# Editing a nanobody against a DUF4139 domain-containing protein

The starting design is a 113-residue nanobody (VHH), modelled against a DUF4139 domain-containing protein from Chloroflexota. All structures and outcomes here come from computation, and none from experiment.

Target sequence: MGDKRRIHYGYKIEIENLRDTPQTIFVRDHIPVPRDEQIKVKLEASEPKPSEQSNLNQLEWKMTINANSKQTIKYEFSVEHPRVMDVVGLP

Starting nanobody: QVQLQESGGGLVQPGGSLRLSCAASGTSSISYAVGWYRQAPGKERELVASIIAGGVIIYAESVEGRFTISRDNVKNTLYLQMNSLKPEDTAMYYCRDRFTGSWGQGTQVTVSS

Modelled complex:
């Protein structure tokens, strides 16, 4: 409907293991937490999928990165809000 | 040239907590790619926690859920909050700025009963 605005955000996280042995790590990022019931924030896609998404919109990936290799995480979220609302704290 | 100074280490019982600090000296800022590493005697330095571009945080599996990395951009200081400490956390802890390749001199953390 024309009374709402929806914005999509895409991110790429690239992590390189410079050691000669595989490394298991936890990667954390976050997406906005709505402070008003009329604001909707949704994780639309993630490759790989997060191991966990908290109710405070923290994203966590558990990953093992082979020796001398890199891994890429790509994810996308959207924010929907009424057009008359001035939303702060977005990317 | 960036000089990094760690502080906050000490002797603590298992289950205890410590907060490490890393401050950059002079006119330099801590860069976007900063982290904490540790080295136990006879072992290689290993990553503990890092903040990378965009504010993404990385933790080693061995510390996940117990340690929290954070940065105060006003004070130009990197922190490592260490909770539920275990004897295997005993090590010299270093901060590193990856852009400059600089290391601090380290702060000793010893966890024993």
């Amino acid at each position: 409907m024309g009374d709402k605005r929806r914005i999509h955000y895409g991110y790429k996280i690239e992590i390189e293991n410079l050691r000669d042995t595989p490394q298991t790590i936890f990667v954390r990022d976050h997406i906005p937490v709505p402070r008003d019931e009329q604001i909707k924030v949704k994780l639309e896609a993630s490759e790989p999928k997060p191991s966990e998404q908290s109710n405070l919109n923290q994203l966590e990936w558990k990953m093992t990165i082979n020796a001398n290799s890199k891994q890429t995480i790509k994810y996308e979220f959207s924010v929907e809000h009424p057009r008359v609302m001035d939303v702060v704290g977005l990317p | 040239q960036v000089q990094l100074q760690e502080s906050g280490g000490g002797l603590v019982q298992p289950g205890g907590s410590l907060r490490l600090s890393c401050a950059a000296s002079g006119t330099s800022s801590i860069s976007y790619a900063v982290g904490w590493y540790r080295q136990a005697p006879g072992k290689e330095r290993e990553l503990v926690a890092s903040i990378i571009a965009g504010g993404v945080i990385i933790y080693a599996e061995s510390v996940e859920g117990r340690f929290t990395i954070s940065r105060d951009n006003v004070k130009n200081t990197l922190y490592l909050q260490m909770n539920s400490l275990k004897p295997e956390d005993t090590a010299m802890y270093y901060c590193r700025d990856r852009f400059t390749g600089s290391w601090g001199q380290g702060t000793q953390v010893t966890v024993s009963s």

Numbering runs sequentially along each chain and follows no antibody scheme.

The nanobody lies along a target strand. CDR2 residues I57 and Y59 and framework residue E61 form backbone hydrogen bonds with target R28, F26 and T24, respectively. Between them, binder I58 rests against target I15 and I25, while binder V56 meets target I13 and D29. The framework's E44, E61 and E64 make salt bridges with target R19, K62 and R28.

Each variant is built on and compared with the template, the best design so far.

## Variant 1: V56Y, I57W, R98L

In the binder, V56 touches target I13 and D29, I57 bonds to the R28 backbone, and R98 in CDR3 has no lasting contact. On this prediction, V56Y, I57W and R98L would make binding far weaker. The model cannot place the variant reliably. Two large aromatics may crowd the strand pairing, though the edits cannot be judged separately.

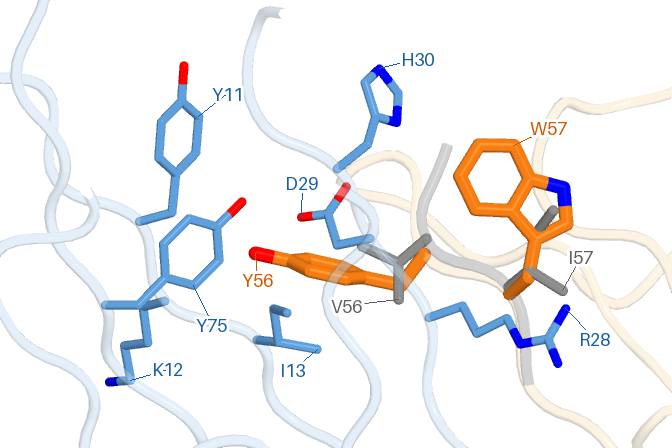
V56Y and I57W overlaid on the template's pose near target I13, R28 and D29, with old side chains gray, new ones orange and target residues blue. Here and below, any dashes link polar atoms that lie close in one sampled model; only those that persist from model to model count as bonds in the text.

## Variant 2: V56T, I57M, Y59P

Along with V56 and I57, this variant replaces Y59, which bonds to the backbone of target F26 and leans on R28. V56T, I57M and Y59P in the binder greatly weaken predicted binding. No dependable pose emerges. Proline is a plausible cause, since it lacks a backbone NH and fits poorly in a paired strand.

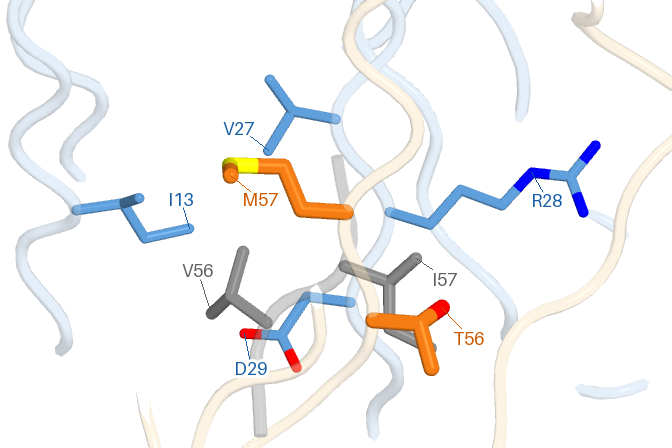
V56T and I57M overlaid on the template's pose beside target I13, R28 and D29.

## Variant 3: V56T, I57T, I58N

Three consecutive CDR2 residues become polar, including I58, the hydrophobic partner of target I15 and I25. Given V56T, I57T and I58N, the binder is expected to bind much worse. Its placement becomes uncertain. Asparagine is probably a poor match for two isoleucines, because burying an amide there sacrifices hydrogen bonds to water.

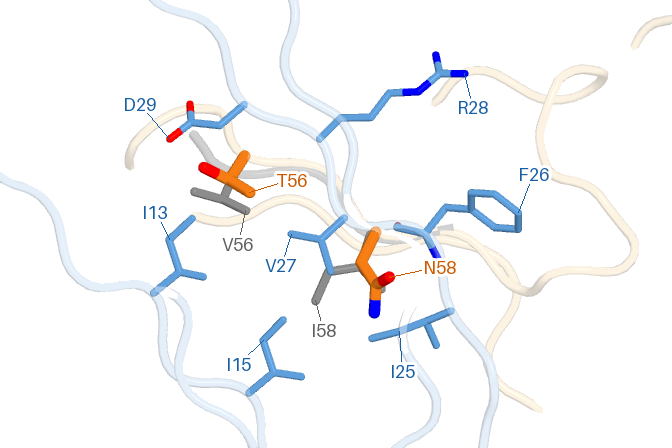
V56T and I58N overlaid on the template's pose near target I13, I15, I25 and D29.

## Variant 4: I57T, I58D

Binder I57 pairs with target R28 through its backbone, while I58 reaches I15 and I25 with its side chain. Introducing I57T and I58D sharply decreases predicted affinity. No trustworthy complex results. The likelier problem is aspartate, whose charge would be costly to bury against hydrocarbon.

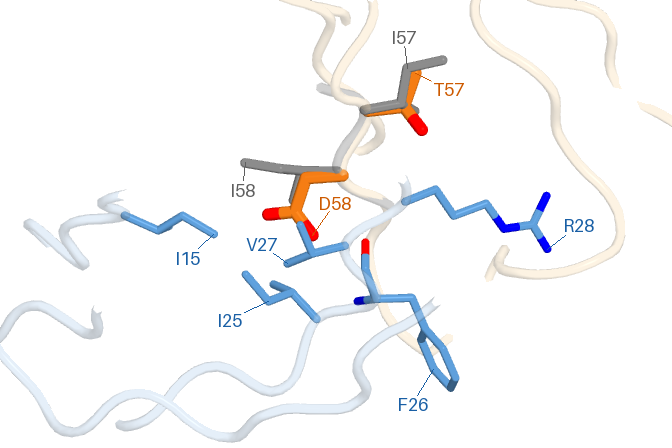
I58D and I57T overlaid on the template's pose beside target I15, I25 and R28.

## Variant 5: V56L, Y59D

These edits lengthen binder V56, next to target I13 and D29, and replace the ring of Y59, next to R28, with an acid. With V56L and Y59D, the design is predicted to be a far looser binder than the template. It finds no convincing position. Aspartate might attract R28, but it is a poor strand former, which may matter more where the backbone bonds to F26.

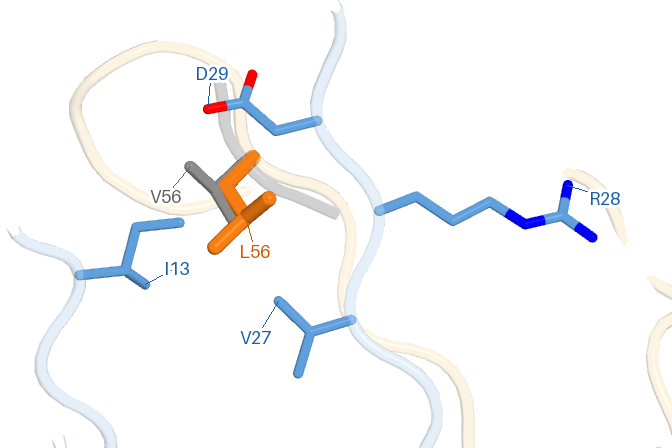
V56L overlaid on the template's pose near target I13, V27 and D29.

## Variant 6: V56L, I58T, R98M

Binder V56 touches target I13 and D29, I58 touches I15 and I25, and R98 has no regular partner. The combination of V56L, I58T and R98M is predicted to be strongly affinity-lowering. The binding geometry is unresolved. Threonine keeps isoleucine's branching but offers less hydrophobic surface, which may contribute.

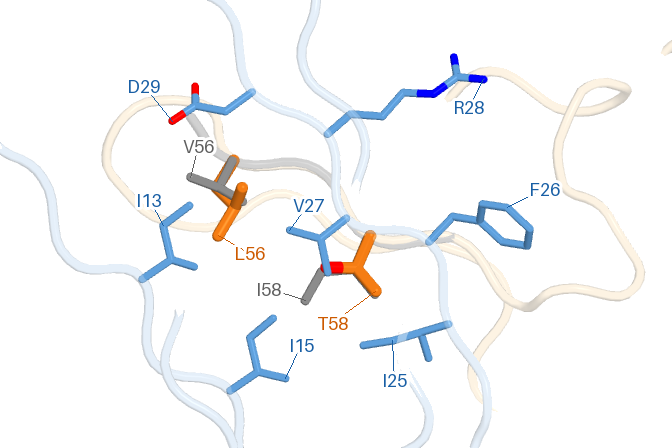
V56L and I58T overlaid on the template's pose near target I13, I15, I25 and D29.

## Variant 7: V56L, I57N, I58L

All three replaced residues branch at the β-carbon, and together they contact target I13, I15, I25, R28 and D29. On this prediction, V56L, I57N and I58L would weaken binding greatly. The model settles on no clear arrangement. β-branched residues favor an extended backbone, so removing three in a row may destabilize the pairing.

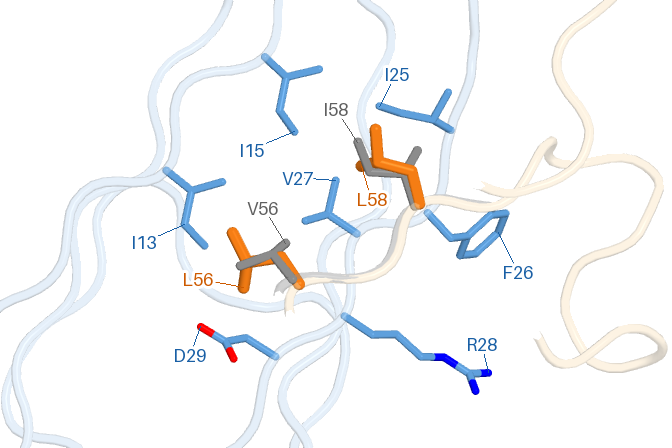
V56L and I58L overlaid on the template's pose beside target I13, I15 and I25.

## Variant 8: I52D, I58V

CDR2 residue I52 only grazes target I13 and E14, while I58 sits against I15 and I25. I52D and I58V in the binder leave predicted binding far weaker. The pose is no longer credible. Aspartate could be repelled by target E14, and valine may fall short of the hydrophobic patch. Either or both could be responsible.

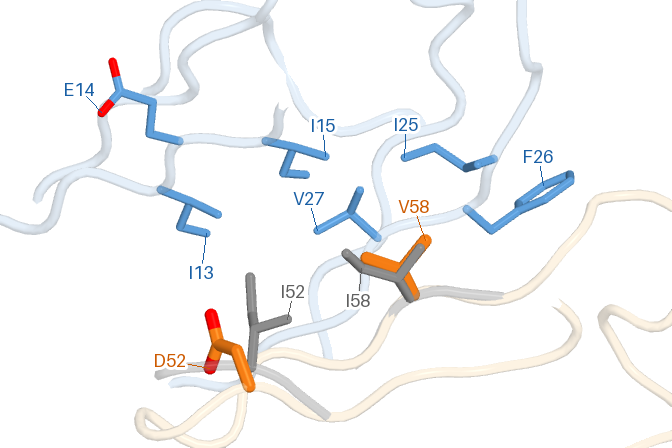
I58V and I52D overlaid on the template's pose near target I13, E14, I15 and I25.

## Variant 9: V56R, I57T, R98K

Binder V56 lies against target I13 and the acidic D29, I57 bonds to the R28 backbone, and R98 lacks a stable contact. Given V56R, I57T and R98K, the binder is predicted to bind better. This variant becomes the template, carrying all three edits forward.

R56 keeps both of valine's contacts and adds a salt bridge with D29. Arginine seems suited to this mixed surface, offering a hydrocarbon stem and a charged tip, although its contribution is not isolated. T57 preserves the backbone bond, so threonine there is unlikely to explain variants 3 and 4 by itself. K98 just brushes target E14.

Elsewhere, binder Y37 gains contact with target L18, and Y59 loses its contact with R28. Binder E64 no longer sits near the like-charged target E60, but E44 gives up its R19 salt bridge and lies against the acidic D20.

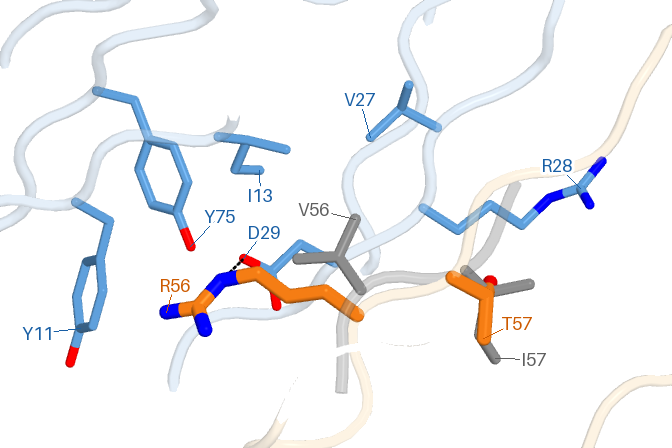
V56R and I57T with target Y11, I13, R28 and D29.

## Variant 10: Y32H, Y59V

In this template, Y32 in CDR1 has no persistent target contact, and Y59 contributes its backbone bond to target F26. Introducing Y32H and Y59V increases predicted affinity. Both edits are kept in the new template.

V59 retains the backbone bond, H32 stays off the interface, and binder E64 loses its packing against target R28 while keeping the salt bridge. These changes do not explain the gain. Valine's preference for strands may help, which would fit the results with proline and aspartate at 59.

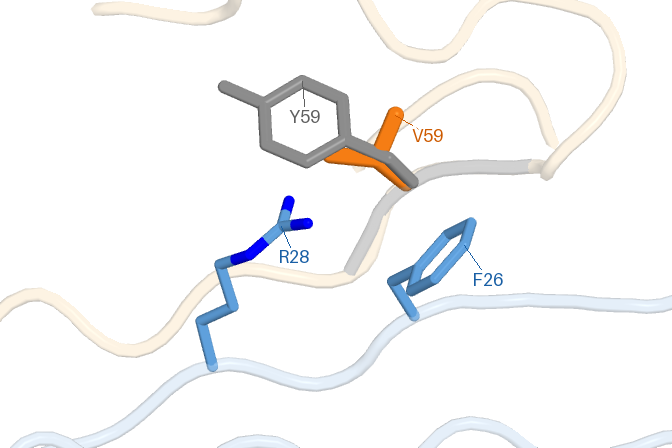
Y59V beside target F26 and R28.

## Variant 11: G55D, R56T

CDR2 residue G55 has no consistent contact. R56 now lies against target Y11, I13 and D29, with a salt bridge to D29. With G55D and R56T, the design is predicted to be a looser binder than the template.

D55 touches target H30. T56 still meets I13 and D29, but loses Y11 and replaces the salt bridge with a hydrogen bond. Reduced reach and charge pairing probably matter, though a new acid near D29 could also hurt.

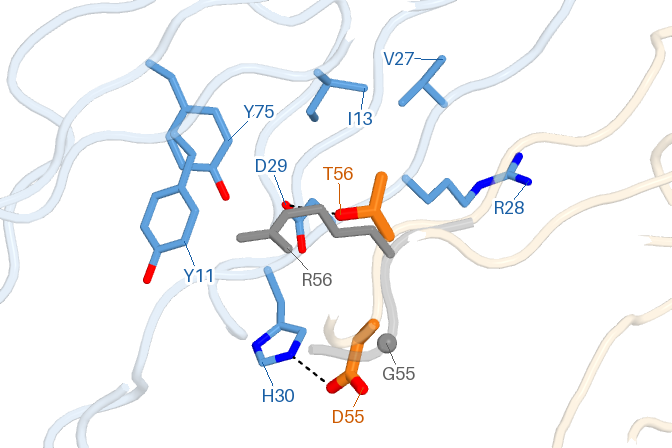
R56T and G55D with target Y11, I13, D29 and H30.

## Variant 12: R56H, I58L, K98N

Binder R56 pairs with target D29, I58 now contacts V27 as well as I15 and I25, and K98 skims E14. The set R56H, I58L and K98N is predicted to be severely affinity-lowering. The nanobody cannot be positioned with confidence. Histidine is shorter than arginine and mostly neutral, so it probably cannot sustain the salt bridge, while leucine changes the shape presented at 58.

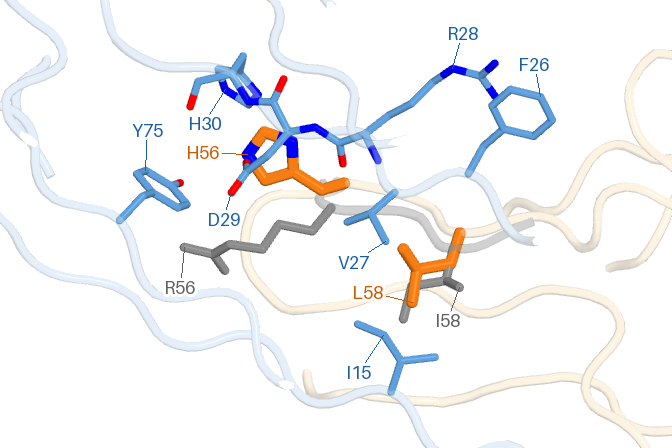
I58L and R56H overlaid on the template's pose near target I15, V27 and D29.

## Variant 13: G55S, I58T

Binder G55 has no regular partner, whereas I58 spans target I15, I25 and V27. On this prediction, G55S and I58T would make binding weaker.

S55 makes only glancing contact with target R28, D29 and H30. T58 keeps V27 but loses both isoleucines. Since R56 is retained, this suggests that hydrophobic coverage at 58 matters in its own right, although losing glycine's flexibility may also cost something.

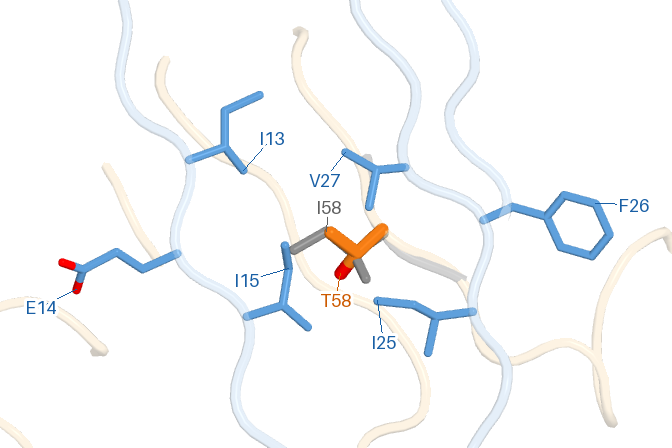
I58T with target I15, I25 and V27.

## Variant 14: G54S, R56T, I58N

CDR2 residue G54 lightly touches target D29 and H30, R56 supplies the salt bridge, and I58 covers the hydrophobic patch. G54S, R56T and I58N in the binder greatly weaken predicted binding. No reliable pose remains. T56 was compatible with a defined pose in variant 11, so the additional damage may come from N58 or S54.

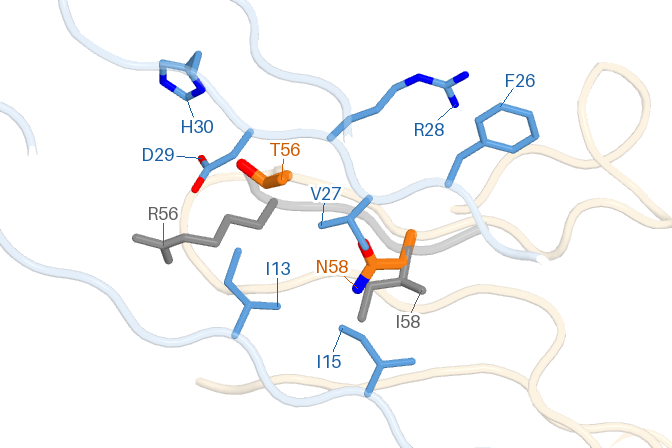
I58N and R56T overlaid on the template's pose near target I13, I15, V27 and D29.

## Variant 15: R56L, T57R, I58L

Arginine leaves position 56, beside target D29, and appears at 57, where threonine bonds to the R28 backbone. I58, against I15, I25 and V27, becomes its isomer. Given R56L, T57R and I58L, the binder is expected to bind far worse. Its position is poorly defined. Neighboring side chains in a strand point opposite ways, so R57 probably cannot substitute for R56 and may instead repel target R28.

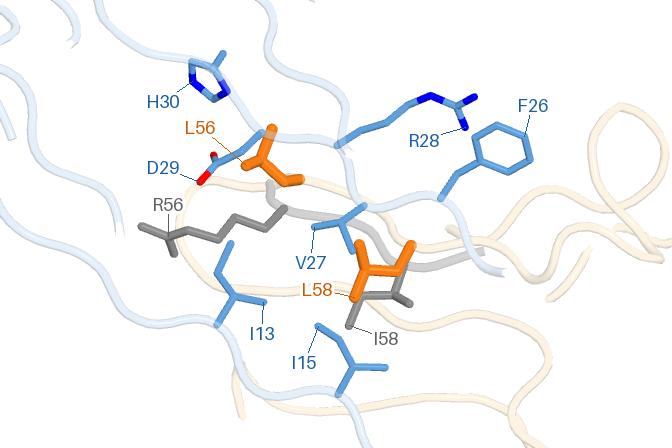
I58L and R56L overlaid on the template's pose beside target I13, I15, V27 and D29.

## Variant 16: R56F, I58Y, V59W

Aromatics replace binder R56, I58 and V59, which engage target D29, the hydrophobic patch and the F26 backbone, respectively. Introducing R56F, I58Y and V59W sharply decreases predicted affinity. The model offers no secure placement. The charge pair is no longer possible, and three rings may be too bulky to let the backbones meet.

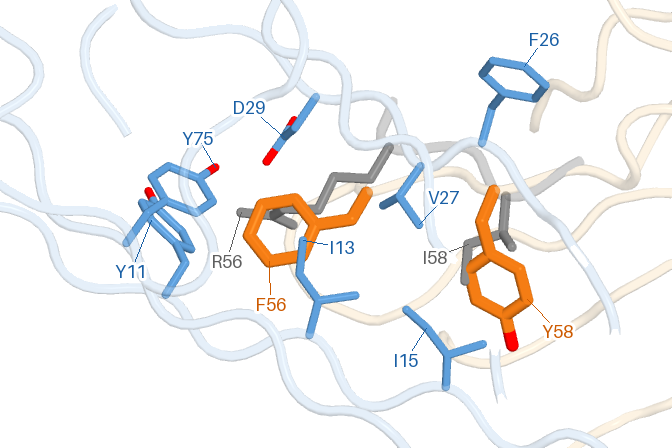
R56F and I58Y with target Y11, I13, I15, V27 and D29.

## Variant 17: R56Y, T57D, V59Y

Binder R56 pairs with target D29, while T57 and V59 bond to the backbones of R28 and F26. With R56Y, T57D and V59Y, the design is predicted to be a much looser binder than the template. How it would sit is unclear. Earlier templates accommodated Y59, so suspicion falls mainly on the lost charge at 56 and on aspartate's poor strand preference at 57.

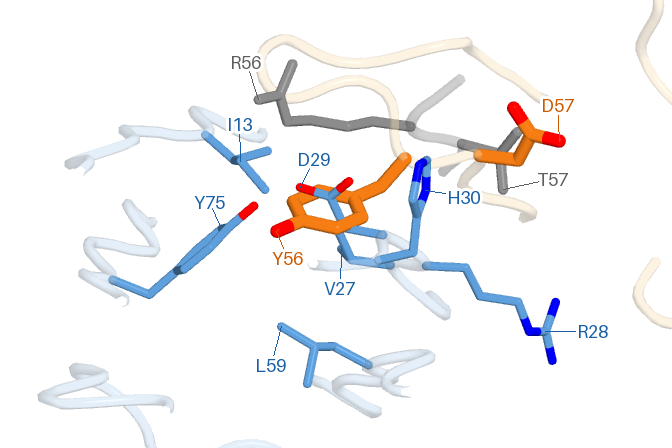
R56Y and T57D overlaid on the template's pose near target I13, R28 and D29.

## Variant 18: I52E, G54W, R56D

Binder I52 is marginally in contact with target I13, G54 grazes D29 and H30, and R56 forms the salt bridge. The combination of I52E, G54W and R56D is predicted to be strongly affinity-lowering. No well-defined complex forms in the model. D56 would confront target D29 with a like charge, and tryptophan may not fit where glycine did.

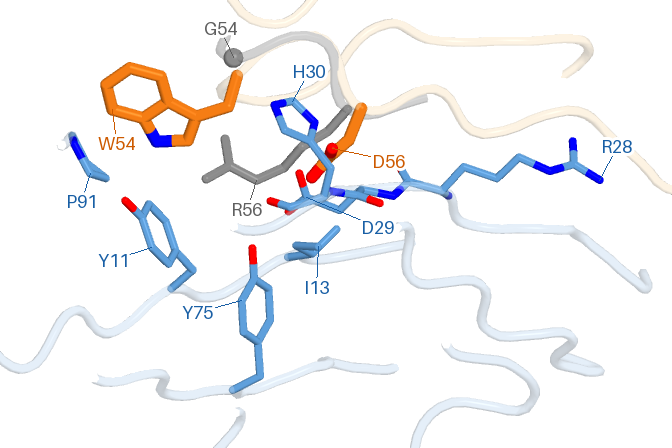
G54W and R56D overlaid on the template's pose near target Y11, D29 and H30.

## Variant 19: G55A, R56E, I58V

Binder G55 has no lasting contact, R56 meets target Y11, I13 and D29, and I58 meets I15, I25 and V27. On this prediction, G55A, R56E and I58V would make binding far weaker. The model again yields no dependable pose. Charge reversal beside D29 is a likely contributor, perhaps compounded by the shorter side chain at 58.

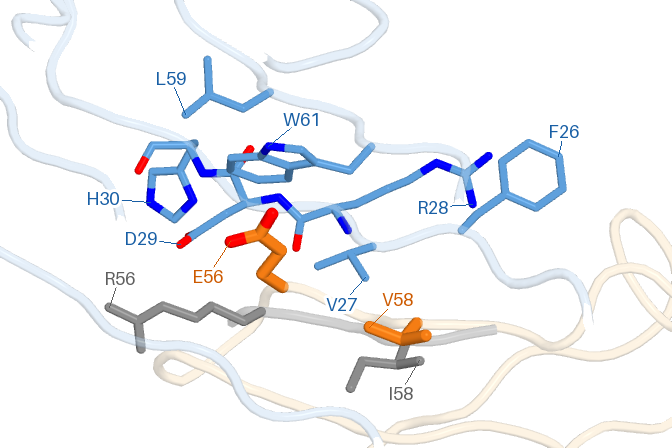
R56E and I58V overlaid on the template's pose beside target V27, R28 and D29.

## The final design

The best design is variant 10, carrying Y32H, V56R, I57T, Y59V and R98K. Its predicted binding is far better than that of the starting design, and the modelled interface is moderately confident.

Final nanobody: QVQLQESGGGLVQPGGSLRLSCAASGTSSISHAVGWYRQAPGKERELVASIIAGGRTIVAESVEGRFTISRDNVKNTLYLQMNSLKPEDTAMYYCRDKFTGSWGQGTQVTVSS

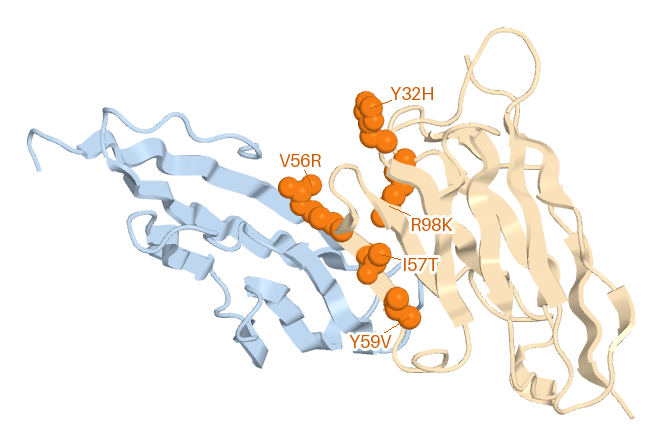
The whole final complex, with the target pale blue, the binder pale orange and side chains that differ from the start as orange spheres.

## What this target wants

The predictions favor a binder that pairs its backbone with target T24, F26 and R28, through positions 61, 59 and 57. Strand-friendly side chains suit this stretch, with threonine at 57 and valine at 59 in the best design.

Two side chains appear central. Position 56 favors arginine, which lies against target Y11 and I13 and pairs with D29. Position 58 favors isoleucine, covering target I15, I25 and V27. Every variant replacing it fared worse, even with leucine or valine, though always alongside other edits.

The framework completes the modelled interface. Binder E46, E61 and E64 form salt bridges with target R19, K62 and R28, and the latter two glutamates also touch F26. Binder Y37 and W103 lie against target L18, and L47 makes a backbone hydrogen bond to Q23. None of these positions was varied.

The predictions argue against acids facing D29, polar or charged residues at 58, proline or aspartate in the paired strand, and clusters of added aromatics in CDR2. These preferences are inferred from combined edits and remain untested by experiment.